# Side-chain swaps in a minibinder against a Leifsonia XRE-family regulator

The target is a transcriptional regulator with an XRE-family HTH domain from Leifsonia.

Target sequence: MQPGDTSVLAHLGENLRRLRRDRSLSQEALAQASGISRRTIINLEAGETNVSLVALDRLAGALGATFTDLVVAHVASEEHLDPAELDVAVWRGTATTSIGRLVGAVAARSEAQVLSWQLAPGERYDADPDPAGWHEIAVVLSGAVRLRLDAGGDLLLRHGDHAVFSSAQPYTYEPEGEEGARFLRIVVS

Starting binder sequence: GEQLVRDAEIILNKFGDPEKVREIAESARQFFAQGVSEEVVEIFLILAIIYREGRRALYEIFLQYNLDNSPDFARFYEENLDIFDRFMPRR

Predicted complex (target, then binder):
């Protein structure tokens, strides 16, 4: 968001156009599917934000998306916040050490596979890219593993560390040191 | 005004618990009666929708965004922490 722009629906038009084009829909086809007039869709994509919440919900549904996807998905990107790099206390118990933290999130459309992996010292796993939109969560259970990402990242993950990353790129796991590594891979599609 | 609340009710009811939806809607009407702006009540209702969709990461990000960028909403939030805890608990 630009300085001085406090509209809650900033960038709605850009999100709407992107989602529509991703589904190869014309503005007329979206109008027919949503029951929202073509003129309204044209005006929204041109930057108008005078629109009812129900109209937004119908547009999202016609696009196979949620209200949240349409209205707020860009906020994380514009604020330079990555859902994969969160660290937010979301619950606290009575003791100061009783705490729940949201440390990452990814959207899932079909499934999450939980894989238990172990690599011996000197072993290396080179992963081919998954399809676009797939993500992986790595959680190290013992030892240490180095995760290298083609899109920029060389992460040393030790016991208790995690990473959330796009698996739609080449990446590698390589144990660090003489112990090897045990870790979970959670592959989200 | 009242159309905003009715729209939000329609969307919120998609997630069940119609008594909770009525309570959220009543709170929004009370906020309007207290002179809270359309913009601030809209943020409250959108946050409720995001929360009820279960999109917890986007809820937290959107909440923080509005606290940082809307002084009116930030004041509203501080004055109504009990309402947020009631409808959008941070458990």
């Amino acid at each position: 968001m630009q300085p001085g722009d406090t509209s809650v629906l900033a960038h709605l038009g850009e999100n709407l156009r992107r989602l529509r084009r991703d589904r190869s829909l014309s503005q007329e086809a979206l109008a027919q599917a949503s029951g929202i007039s073509r003129r309204t869709i044209i005006n929204l994509e041109a930057g108008e934000t005078n629109v009812s919440l129900v109209a937004l919900d119908r547009l999202a549904g016609a696009l196979g998306a949620t209200f949240t996807d349409l209205v707020v998905a860009h906020v994380a990107s514009e604020e330079h916040l990555d859902p994969a790099e969160l660290d937010v206390a979301v619950w606290r118990g009575t003791a100061t050490t009783s705490i729940g933290r949201l440390v990452g999130a990814v959207a899932a459309r079909s499934e999450a596979q939980v894989l238990s992996w172990q690599l011996a010292p000197g072993e290396r796993y080179d992963a081919d890219p998954d399809p676009a939109g797939w993500h992986e969560i790595a959680v190290v259970l013992s030892g240490a593993v180095r995760l290298r990402l083609d899109a920029g990242g060389d992460l040393l993950l030790r016991h208790g560390d995690h990473a959330v990353f796009s698996s739609a790129q080449p990446y590698t796991y390589e144990p660090e040191g003489e112990e090897g590594a045990r870790f979970l891979r959670i592959v989200v599609s | 005004g009242e159309q905003l609340v009715r729209d939000a009710e329609i969307i919120l009811n998609k997630f069940g618990d119609p008594e909770k939806v009525r309570e959220i809607a009543e709170s929004a009407r009370q906020f309007f009666a207290q002179g809270v702006s359309e913009e601030v009540v809209e943020i409250f209702l959108i946050l409720a929708i995001i929360y009820r969709e279960g999109r917890r990461a986007l809820y937290e990000i959107f909440l923080q965004y509005n606290l940082d960028n809307s002084p009116d909403f930030a004041r509203f939030y501080e004055e109504n922490l009990d309402i947020f805890d009631r409808f959008m608990p941070r458990r």

All structures and binding outcomes here are computational predictions, and none has been measured.

## I10->L

Swapping I10->L in binder helix 1 leaves predicted binding about the same. Isoleucine rests against target V54, whereas leucine only grazes it, so this hydrophobic contact appears to contribute little. The starting binder remains the parent sequence, on which new candidates are built.

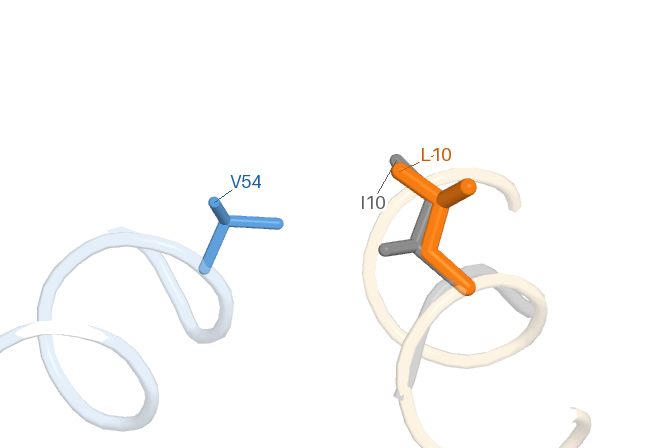
I10->L beside target V54, with the old side chain in gray, the new one in orange and target residues in blue. Throughout, dashed lines are the polar contacts of just the one model drawn; the discussion ignores those that don't recur across predictions.

## D7->S and I10->W

The candidate with D7->S and I10->W is predicted to bind more weakly. Binder D7 hydrogen-bonds to the backbone of target L53 and lies against target V54, while the shorter serine hardly reaches either. Tryptophan keeps position 10 in contact with V54. Losing the aspartate's contacts is a plausible cause, although the bulky ring could also contribute. Neither swap is kept.

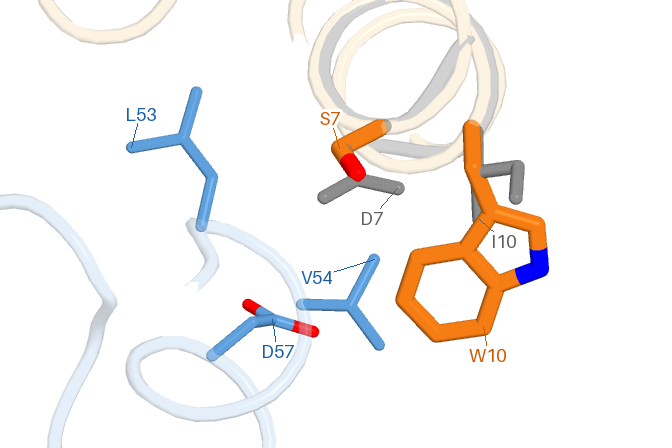
D7->S and I10->W with target L53, V54 and D57, the old binder overlaid on the new pose.

## I43->N and E60->L

Together, I43->N and E60->L have an essentially neutral predicted effect. In helix 3, asparagine touches target V8 as isoleucine does. In helix 4, leucine settles against target V90 and L102, which glutamate only skims. This hydrophobic match brings no net benefit, perhaps because contacts elsewhere are both gained and lost. The parent sequence stays.

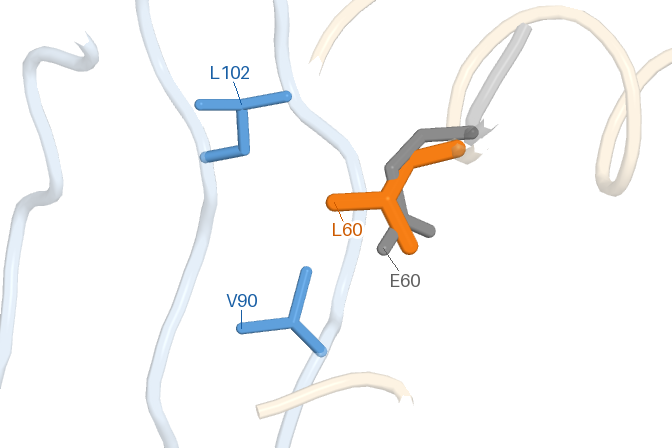
E60->L with target V90 and L102, the old binder overlaid on the new pose.

## I46->A, E53->W, E60->G and F62->Y

Combining I46->A, E53->W, E60->G and F62->Y gives a large predicted loss. The candidate cannot be placed reliably on the target, so its contacts are unknown.

In the parent sequence, I46 in helix 3 covers target V8, L53, F67 and V71, and F62 in helix 4 meets target V8 and V72. Binder E53, also in helix 3, hydrogen-bonds to target T66 and T68, including the T68 backbone. The swaps shrink a central hydrophobic side chain, remove that carboxylate, put flexible glycine in a helix and add a hydroxyl near nonpolar residues. Any of these could hurt, and all are discarded.

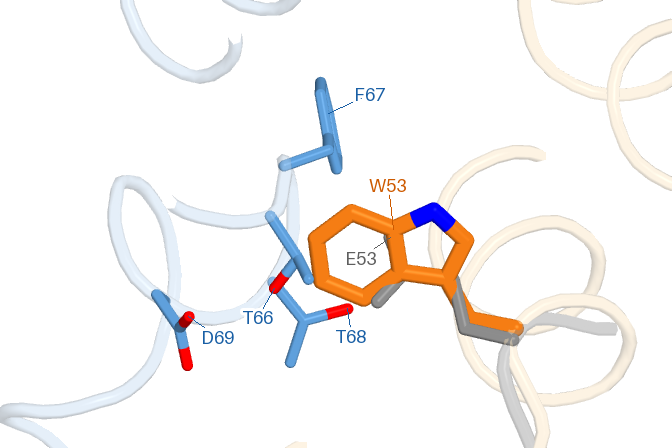
E53->W overlaid on the parent's pose, with target T66, F67, T68 and D69.

## I43->H, E53->A, L58->I and Y65->L

Predicted binding is weaker with I43->H, E53->A, L58->I and Y65->L. Histidine adds contact with target S7 and a hydrogen bond to the backbone of target V8, but alanine cannot make glutamate's bonds to target T66 and T68. In helix 4, binder I58 retains target V72 and loses T68, while binder L65 gives up most of tyrosine's contact with target V75 and E79. The missing glutamate bonds are a likely contributor, though this candidate does not isolate them. The parent sequence is unchanged.

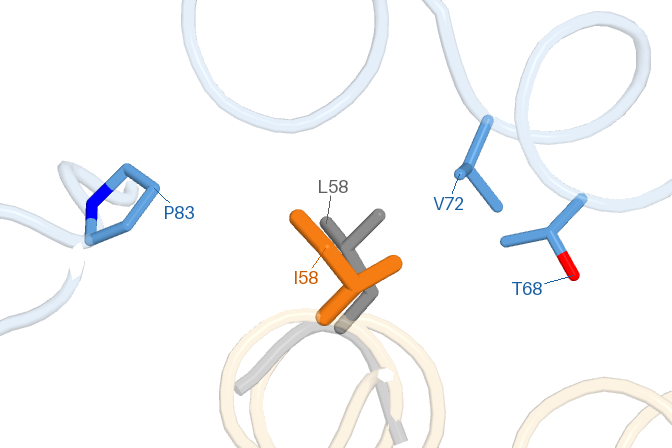
L58->I with target T68, V72 and P83.

## E39->G and Y65->Q

The pair E39->G and Y65->Q makes little difference to predicted binding. Binder E39 in helix 3 has only a faint contact with target T6 to lose. Glutamine at position 65 leaves target V75 and E79 and just brushes target H11, suggesting that those tyrosine contacts are dispensable. Neither swap is carried forward.

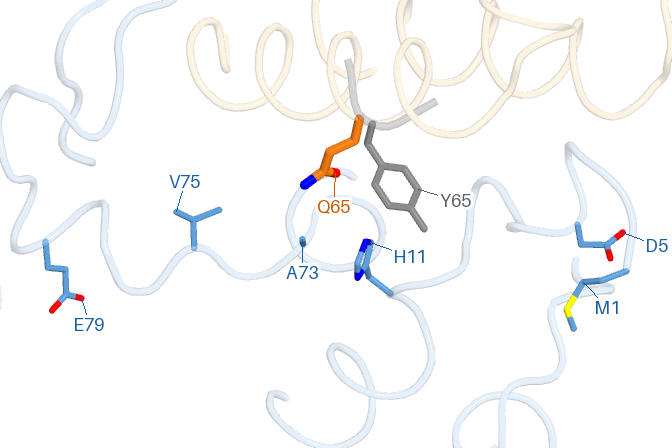
Y65->Q with target residues including H11, V75 and E79.

## E42->I

With E42->I in helix 3, the binder is predicted to bind about as tightly as before. Both side chains lean on target V8. Isoleucine is the closer chemical match to valine, but nearby binder I46 loses contact with target L53, which may offset any benefit. The parent sequence keeps E42.

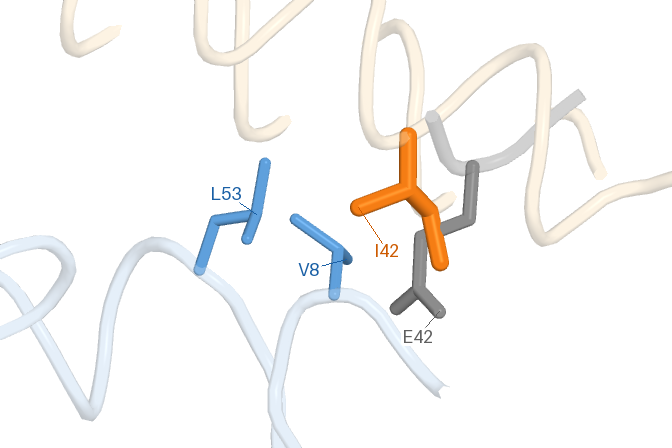
E42->I with target V8 and L53.

## E53->L

The single swap E53->L is computed to be strongly unfavorable. Leucine is similar to glutamate in size, but its side chain cannot accept hydrogen bonds from target T66, T68 or the T68 backbone, and no dependable bound arrangement emerges. Because nothing else is swapped, this points to the carboxylate as an anchor for the interface. Binder E53 is retained.

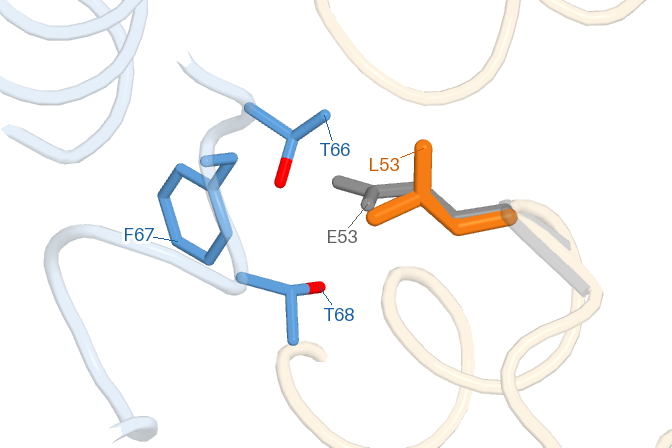
E53->L overlaid on the parent's pose, with target T66, F67 and T68.

## I11->V

The swap I11->V in helix 1 yields a predicted gain. Valine, one carbon smaller, preserves contact with target L53 and D57 and trades target F67 for V54. Binder K14 now also lies against D57. Binder E53 gains contact with F67 and a hydrogen bond to its backbone while losing the bond to target T66. The smaller side chain may let the binder seat more comfortably. This candidate becomes the parent sequence.

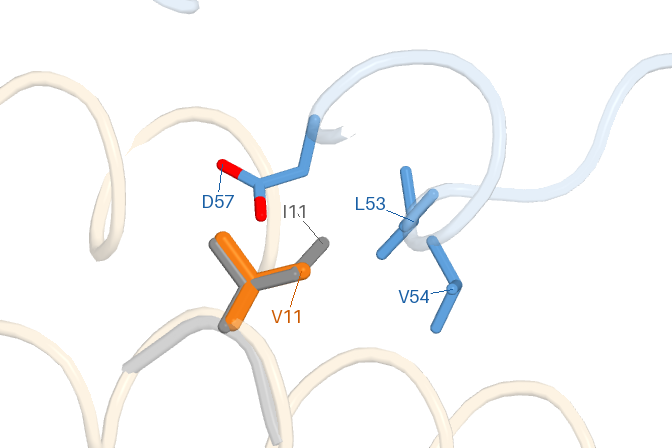
I11->V with target L53, V54 and D57, the old binder overlaid on the new pose.

## L4->A, E53->Y, Y65->F and N69->D

For L4->A, E53->Y, Y65->F and N69->D, the predicted effect is strongly negative. The modelled complex is too uncertain to assign new contacts. In the parent sequence, binder L4 meets target L53, binder Y65 now meets target H11, and binder N69 grazes target T6. Tyrosine at position 53 is unlikely to reproduce glutamate's bonds to target F67 and T68. Given the E53->L result, that alone could explain the loss, though the other swaps may add to it. None is kept.

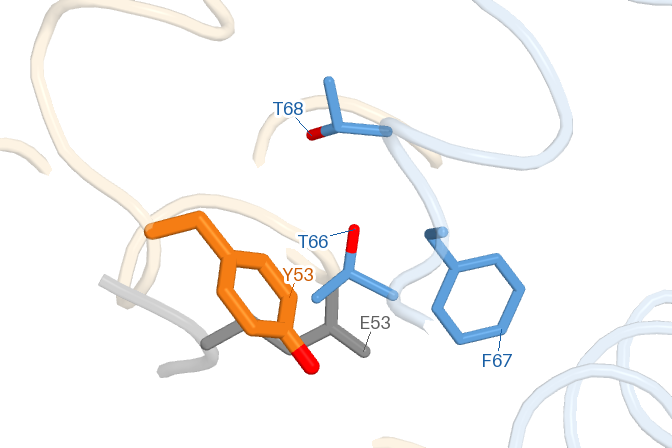
E53->Y with target T66, F67 and T68.

## I43->R and D68->N

The candidate carrying I43->R and D68->N is predicted to bind more tightly. Arginine maintains contact with target V8 and adds a hydrogen bond to the backbone of target T6. Its long nonpolar stem and polar tip suit a loop that offers both a valine and backbone carbonyls.

Binder position 68 in helix 4 has no persistent target contact with either residue. Arginine is therefore the likelier contributor, but the swaps are not tested separately, and both make the binder less negative. Both enter the parent sequence.

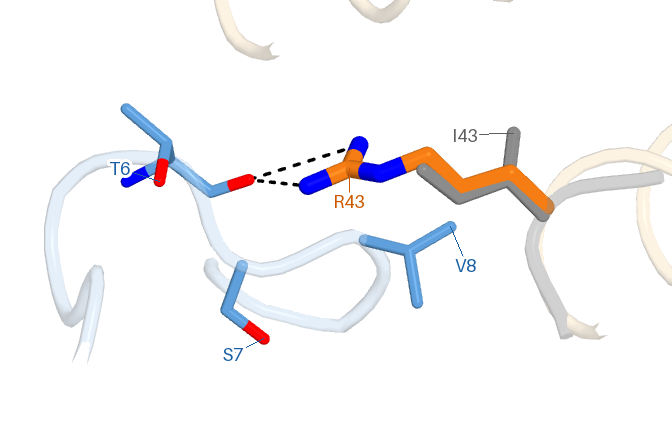
I43->R with target T6, S7 and V8.

## E42->M and L81->R

Predicted binding holds roughly steady after E42->M and L81->R. Methionine reaches target V8 and L9, where glutamate now only skims V8, and position 81 in helix 5 stays off the interface. As with isoleucine, a more hydrophobic residue at binder position 42 offers no clear advantage. The parent sequence stands.

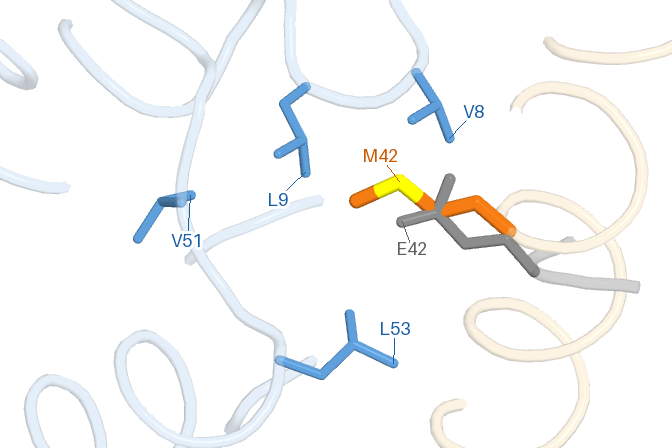
E42->M with target V8, L9, V51 and L53.

## L58->S

On its own, L58->S is computed to be about neutral. Leucine touches target T68 and V72, while the small, polar serine touches only V72. Binder R55, in the preceding loop, gains a hydrogen bond to target T66, which may compensate. Hydrophobic bulk seems unnecessary here, but the parent sequence remains as it is.

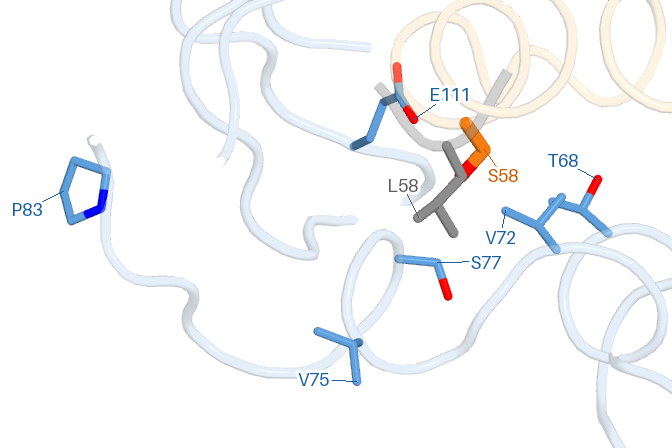
L58->S with target residues including T68, V72 and V75.

## F15->L, R22->D, A57->P and L58->S

With F15->L, R22->D, A57->P and L58->S, predicted binding is stronger. Binder positions 15 in helix 1 and 22 in helix 2 make no lasting target contact before or after. Proline removes the backbone hydrogen bond between binder A57 and target E111, and serine again keeps only target V72. Binder Y65 gains contact with target T6, while some other contacts disappear.

These contacts do not explain the gain. Proline near the start of helix 4 might steady the fold, but the only swap tested alone is L58->S, which is about neutral. All four join the parent sequence.

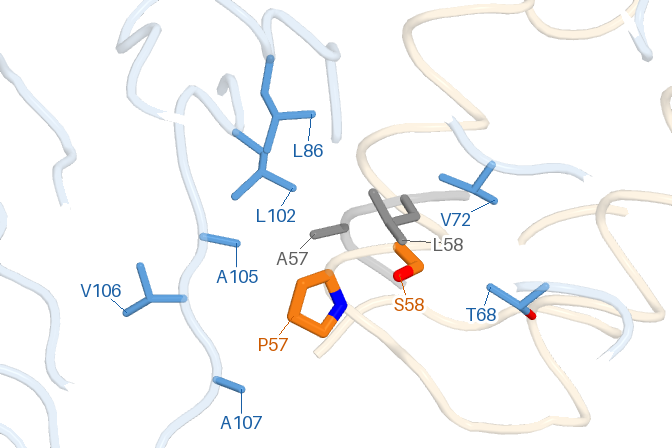
L58->S and A57->P with target residues including T68, V72, L86 and L102.

## L4->Y and E53->K

Introducing L4->Y and E53->K produces a large predicted loss. Tyrosine in helix 1 preserves leucine's contact with target L53. Lysine still touches target F67 but replaces glutamate's hydrogen bonds to F67 and T68 with a salt bridge to target D57. The binder shifts, and its R55 loses the salt bridge to target D69. The charge reversal is the probable cause, since lysine cannot accept hydrogen bonds from backbone amides, although a role for the tyrosine is not excluded. Both swaps are dropped.

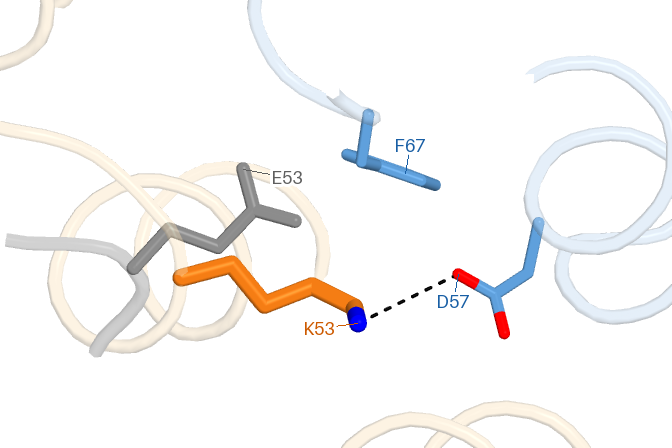
E53->K with target D57 and F67, the old binder overlaid on the new pose.

## The resulting binder and the target's preferences

The best design carries I11->V, F15->L, R22->D, I43->R, A57->P, L58->S and D68->N. It is predicted to bind far more tightly than the starting binder, and its interface is modelled with confidence.

Final binder sequence: GEQLVRDAEIVLNKLGDPEKVDEIAESARQFFAQGVSEEVVERFLILAIIYREGRRPSYEIFLQYNLNNSPDFARFYEENLDIFDRFMPRR

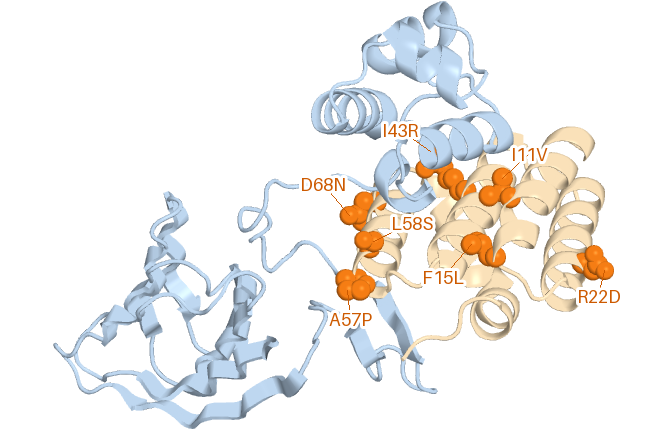
The whole final complex, with the target in pale blue, the binder in pale orange and side chains that differ from the start as orange spheres.

Above all, the predictions favor glutamate at binder position 53, bonded to target T68 and the backbone of F67 and T68. Beside it, binder R55 engages target T66 and D69. Hydrophobic binder residues I46, I49, I50 and F62 cover the target surface around V8, L53, F67, V71 and V72, although none is tested alone.

In helix 1, the predictions prefer valine to isoleucine at position 11, flanked by binder D7 against target V54 and binder K14 paired with target D57. At position 43 they favor arginine, which reaches target V8 and the T6 backbone, at least in combination with N68.

The main change to avoid is replacing binder E53, since every candidate that does so has weaker predicted binding. The D7->S and I10->W pair is also disfavored, and extra hydrophobic contact from binder positions 42 or 60 brings no clear predicted gain.